# An antibody Fv against an HTH cro/C1-type domain-containing protein from Comamonadaceae

Target sequence: MKAAEWIDKVKAARGWETDYKVAKELGITRNAISNFRGGRSQTMDEGTALKVAHALGIEPAGIIIDQVAERSKDEGLRTALHKAAAGLGLYIM

Starting Fv, with VH and VL each numbered sequentially: VH: QVQLVQSGAEVKKPGASVKVSCKASGYTSTYYIIHWVRQAPGQGLEWMGETYMITGLTTYNEKFKGKATMTRDTSTSTAYMELSSLRSEDTAVYYCTIYDYKRRALAYWGQGTLVTVSS VL: DIVMTQTPLSLSVTPGQPASISCRSSQSLDDPVIGGGVEWYLQKPGQSPKLLIYKVSNRDSGVPDRFSGSGSGTDFTLKISRVEAEDVGVYYCFQGQVGIPTFGQGTKLEIK

Every structure and binding outcome here comes from computation, and nothing has been measured.

## CDR-L1 and the CDR3 loops

Does predicted binding rise after the VL replacement I34N? No, it falls, so the starting design stays. This mutant puts a polar amide in place of a hydrophobic side chain in CDR-L1. Neither version settles into a reliable pose, so no contact can explain the difference.

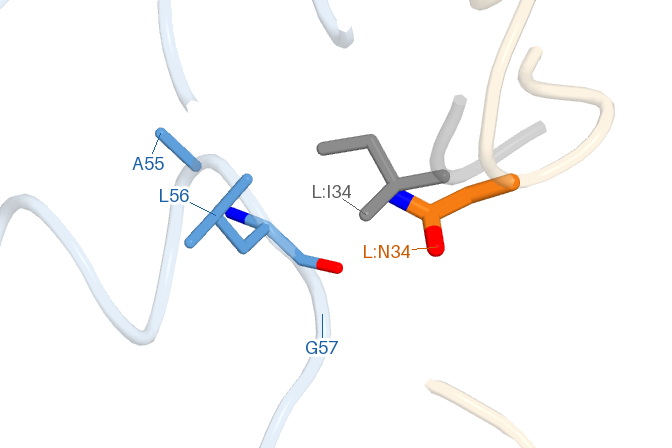
VL I34N near target Ala55, Leu56 and Gly57, with the old binder laid onto the new pose, the old side chain gray, the new one orange and the target blue. The close-ups each come from a single predicted structure, whose polar contacts are dashed; some don't hold up in repeat predictions, and the text doesn't count them.

After VH A107V and VL G99H together, does modelled binding go down? No, it goes up, and this mutant becomes the best design so far. A credible pose now appears. VL His99, in CDR-L3, lies against target Arg14 and Gly15, with backbone hydrogen bonds involving target Ala13 and Arg14. VH Val107, in CDR-H3, makes no lasting contact. Replacing a flexible glycine may steady the loop for backbone pairing, though either replacement could be responsible.

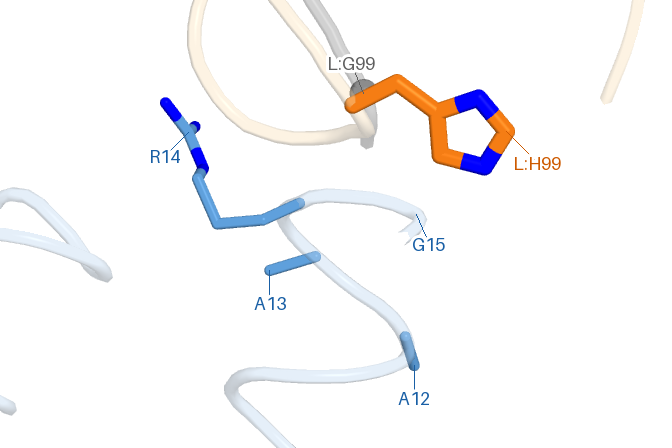
VL G99H with target Ala12, Ala13, Arg14 and Gly15.

## The heavy-chain tyrosines and CDR-L3

Should we expect VH Y52D with VH Y101K to boost binding? No, expect a steep decline, and neither is kept. Tyr52 in CDR-H2 rests on target His54, while Tyr101 in CDR-H3 covers target Gly57, Ile58, Glu59 and Pro60. With both rings exchanged for charged groups, the pose becomes uncertain. Lost aromatic packing is a likely cause, and the chance to pair a lysine with target Glu59 evidently does not make up for it.

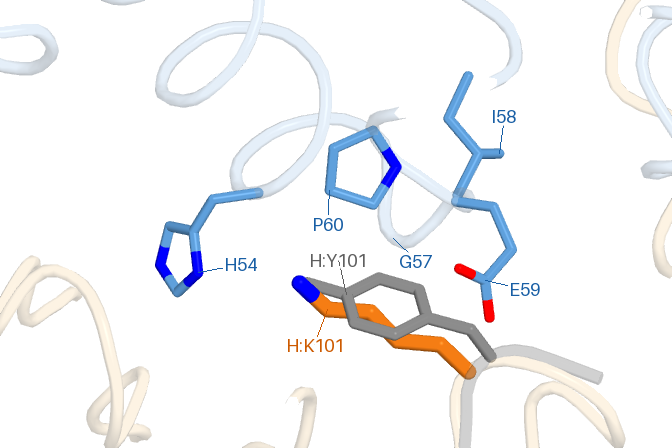
VH Y101K with target His54, Gly57, Ile58, Glu59 and Pro60.

Is the VL V98D mutant predicted to bind worse than the best design so far? Yes, much worse, and it is dropped. Val98 in CDR-L3 only grazes target Ala12 and Ala13, yet aspartate there leaves no dependable pose. Alanine side chains offer a carboxylate no partner, so shedding water beside them would probably be costly. Even a faint contact can restrict what a position accepts.

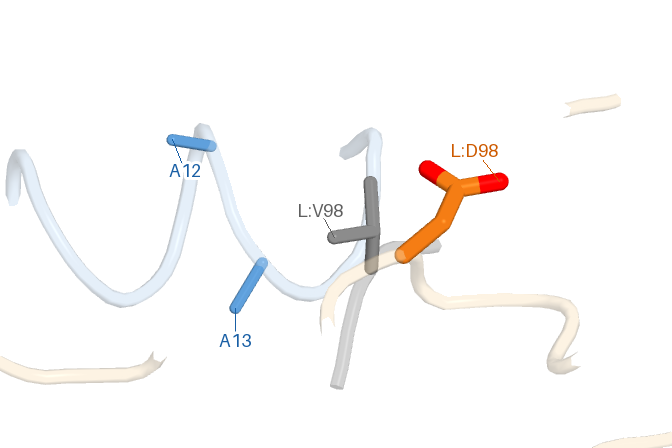
VL V98D with target Ala12 and Ala13.

## CDR-L1 and the target's loops

Does VL P32L make this a better binder in the prediction? No, a worse one, so the proline stays. Pro32 just brushes target Tyr91, and with leucine the complex has no well-defined arrangement. Because proline restricts the backbone, its value may lie in shaping CDR-L1 more than in touching the target.

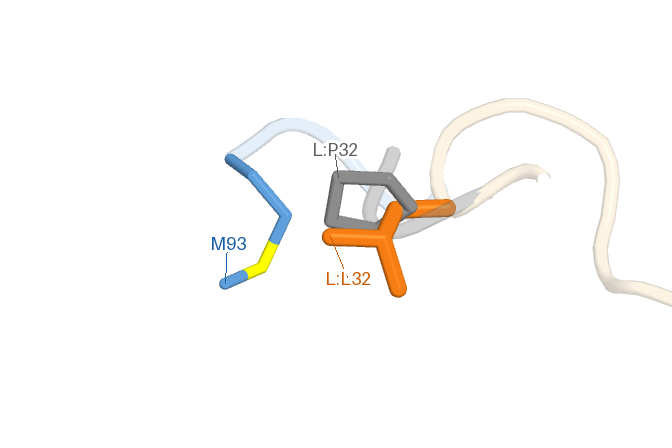
VL P32L with target Met93.

Does computed binding rise after VL G36I? Yes, it rises, and this is now the best design so far. Neither glycine nor isoleucine at this CDR-L1 position holds a contact with the target. Some contacts elsewhere even disappear: VH Leu57 leaves target Lys51, VH Arg104 loses its hydrogen bond to the backbone of target Gly57, and VL Ile34 leaves target Leu56. The contacts do not explain the gain, although a branched residue might stiffen the loop.

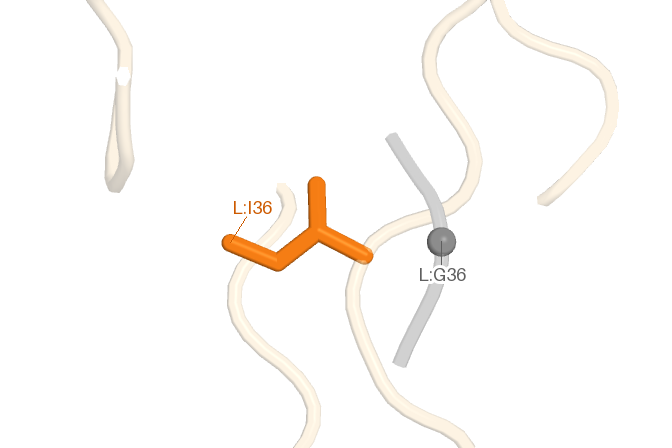
VL G36I, with no target residue close enough to be drawn.

After VH Y99F and VL V98I, does predicted binding go down? No, it stays about level, and the pair is not adopted. VH Tyr99 in CDR-H3 packs against target Gly57 and hydrogen-bonds to its backbone, whereas phenylalanine keeps only the packing. VL Ile98 skims target Ala13 but no longer Ala12. VH Lys65 also ceases to sit near the like-charged target Lys21. The hydroxyl seems dispensable, unless these other changes mask its loss.

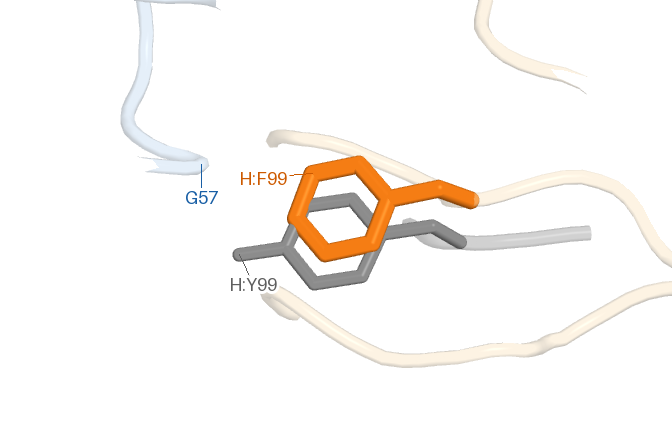
VH Y99F with target Gly57.

Should we expect VL V33A to boost binding? No, expect a large decline, so valine is retained. Val33 nestles against target Met1 and Lys9, and its backbone hydrogen-bonds to the backbone of target Tyr91. With alanine, no reliable pose remains. Alanine has the same backbone groups, which suggests that the two extra carbons of valine help seat the loop where that bond can form.

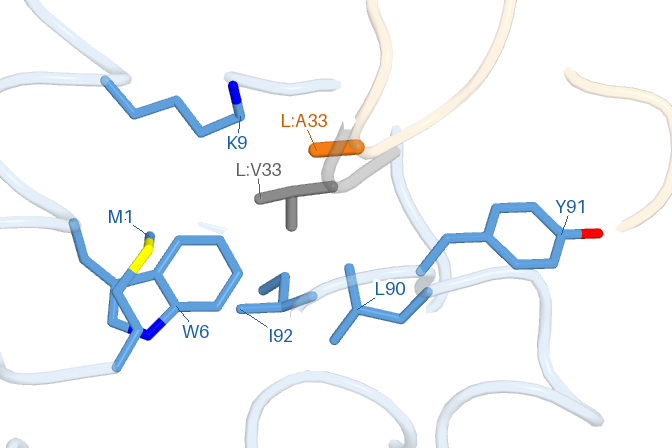
VL V33A with target Met1, Trp6, Lys9, Leu90, Tyr91 and Ile92.

## CDR-H2 and the target's helices

Is the mutant with VH Y52K and VH I54V a worse predicted binder than the best design so far? No, it is about equivalent, and it is set aside. Lys52 gives up the tyrosine's contact with target His54, and VH position 54 has no steady contact either way. Meanwhile VH Tyr101 gains target His54 and loses Glu59, and VH Arg104 reaches target Ile58. VL His99 gains a backbone hydrogen bond with target Arg14 and leaves Gly15, and VH Lys65 is no longer near target Lys21. These shifts may offset the missing ring.

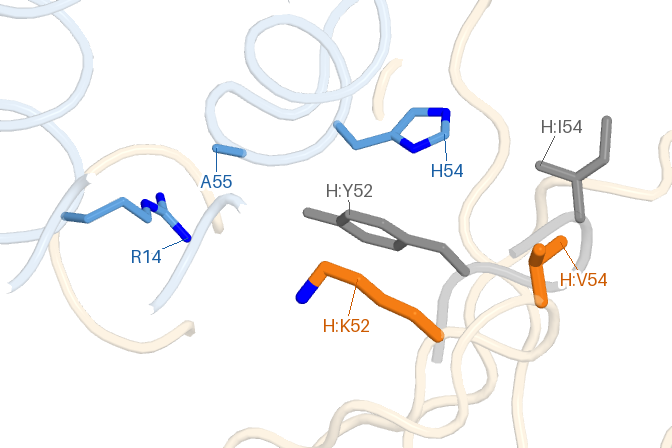
VH Y52K and I54V with target Arg14, His54 and Ala55.

Does VH Y52L alone make a better binder in the model? No, it is hardly different, so tyrosine remains. Leucine leans on target His54 just as tyrosine does. An aromatic ring is apparently not required here, which hints that the earlier collapse owed more to the aspartate or to losing VH Tyr101.

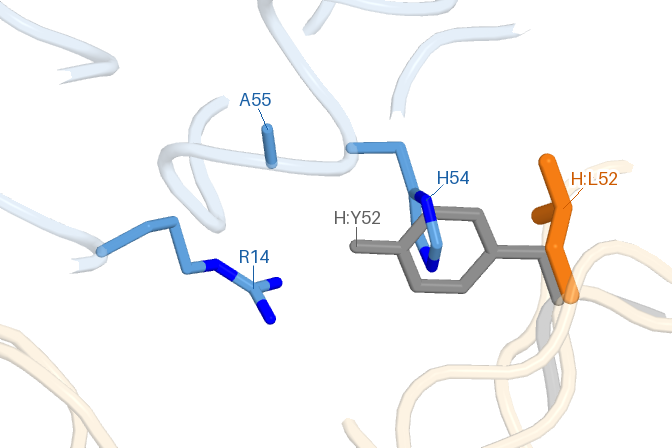
VH Y52L with target Arg14, His54 and Ala55.

Does predicted binding rise after VH I54V combined with VL D31E? Yes, it rises, and both are carried forward. In CDR-L1, Asp31 forms a salt bridge with target Lys9, and Glu31 preserves it with a longer reach. VL Ile34 regains target Leu56, and the like-charge approach of VH Lys65 to target Lys21 disappears. VH Val54 still has no stable contact. Glutamate may let the loop sit more comfortably, but neither replacement is tested alone.

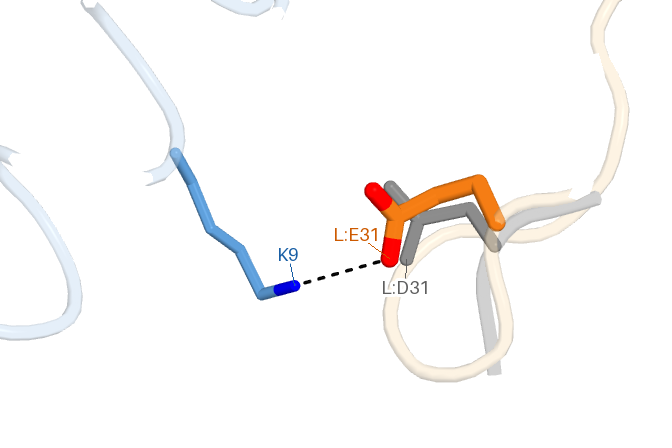
VL D31E with target Lys9.

After VL E31W and VL V98Y, does modelled binding go down? Yes, sharply, and both are discarded. Tryptophan cannot replace the salt bridge from Glu31 to target Lys9, and tyrosine brings a large ring where Val98 lightly meets target Ala12 and Ala13. The pose is no longer trustworthy. Lost charge pairing, crowding or both could account for that.

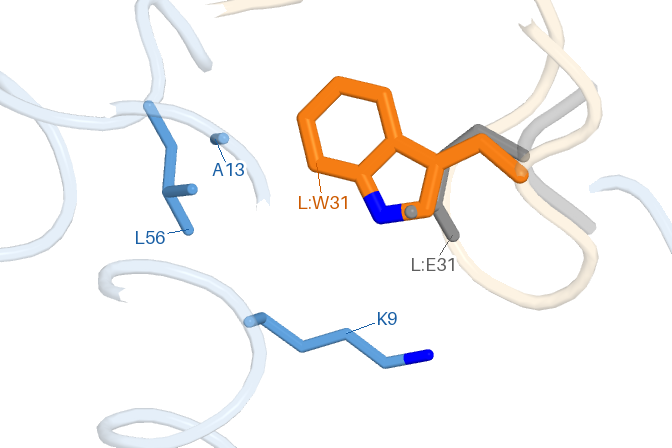
VL E31W with target Lys9, Ala13 and Leu56.

Should we expect VH Y52H to boost binding? Yes, a boost is likely, and this mutant takes over as the best design so far. His52 keeps the packing against target His54 and adds a hydrogen bond to it. Tyrosine and leucine only pack there, and lysine makes no steady contact, so a compact ring with well-placed polar nitrogens seems to suit this spot.

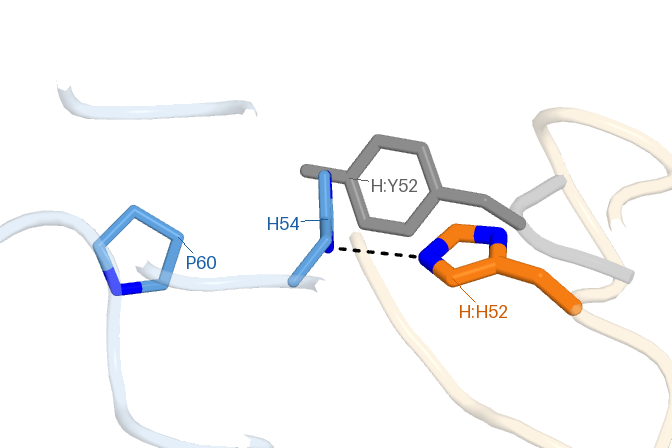
VH Y52H with target His54 and Pro60.

Is the mutant with VH T55A and VL I100P computed to bind worse than the best design so far? No, it is better, and both are kept. In CDR-H2, Thr55 has no lasting contact, whereas the smaller Ala55 tucks against target His54. Position 100 in CDR-L3 holds no contact before or after, though proline could brace neighbouring VL His99. We cannot divide the credit. The gain comes despite losing the hydrogen bond from VH His52 to target His54 and the contact of VL Ile34 with target Leu56, so that bond is apparently not essential.

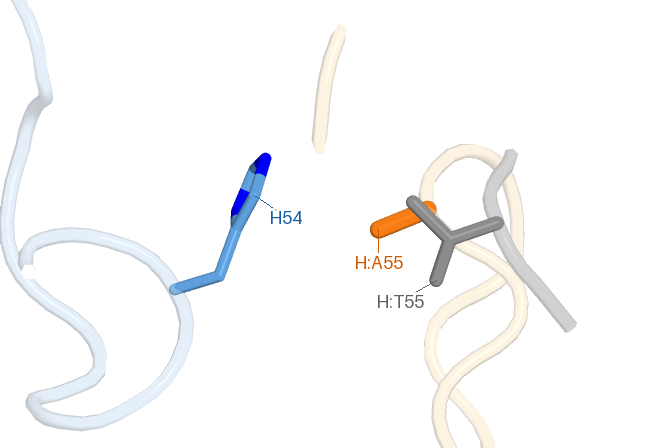
VH T55A with target His54.

## Around target Gly57 and Tyr91

Do VH Y99I and VL V33L make this a better binder in the prediction? No, a far worse one, and neither is adopted. VL Leu33 keeps the contacts of valine, including the backbone bond to target Tyr91, and adds target Trp6 and Leu90. VH Ile99, however, loses the hydrogen bond to target Gly57 and only grazes that residue. VH Ala55 and Tyr101 both lose hold of target His54. Since phenylalanine seemed tolerated at VH position 99, losing the ring is a plausible cause, but the larger leucine could also shift the pose.

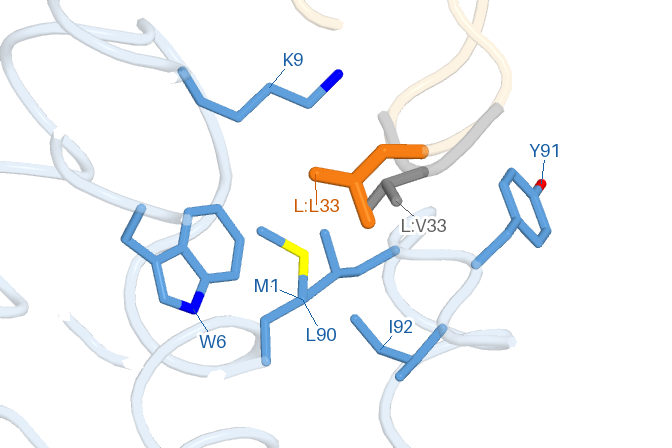
VL V33L with target Met1, Trp6, Lys9, Leu90, Tyr91 and Ile92.

## The whole interface

The best design overall carries VH Y52H, I54V, T55A and A107V, with VL D31E, G36I, G99H and I100P. It is predicted to bind far better than the start, with a confidently modelled interface.

Final sequence: VH: QVQLVQSGAEVKKPGASVKVSCKASGYTSTYYIIHWVRQAPGQGLEWMGETHMVAGLTTYNEKFKGKATMTRDTSTSTAYMELSSLRSEDTAVYYCTIYDYKRRALVYWGQGTLVTVSS VL: DIVMTQTPLSLSVTPGQPASISCRSSQSLDEPVIGIGVEWYLQKPGQSPKLLIYKVSNRDSGVPDRFSGSGSGTDFTLKISRVEAEDVGVYYCFQGQVHPPTFGQGTKLEIK

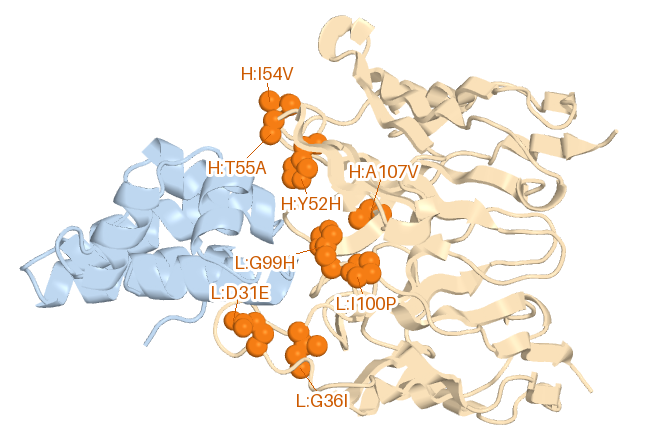
The final complex, with the target pale blue, the binder pale orange and the side chains that differ from the start as orange spheres.

So what does this target want from a binder? On the VH side, the predictions favor rings around target His54 and the stretch from Gly57 to Pro60. Tyr101 spans that surface and hydrogen-bonds to target His54, Tyr99 holds target Gly57, and His52 and the small Ala55 close in on target His54. VH Tyr31 covers target Leu50, His54 and Pro60, while VH Glu50 and Thr59 meet target Arg14 with a salt bridge and a hydrogen bond, though these three positions are never varied.

On the VL side, they favor an acid at 31 for target Lys9, valine at 33 against target Met1 and Lys9, and a modest hydrophobic residue at 98. VL Ile34 rests on target Ile58, and the backbones of VL Val33 and His99 pair with target Tyr91 and Ala13. Pro32 and Ile36 are also preferred in VL, perhaps for loop shape.

The predictions disfavor aspartate at VL 98, alanine at VL 33 and leucine at VL 32. On the weaker evidence of paired replacements, they also argue against charges at both VH 52 and 101, bulky rings at VL 31 and 98, and isoleucine at VH 99 with leucine at VL 33.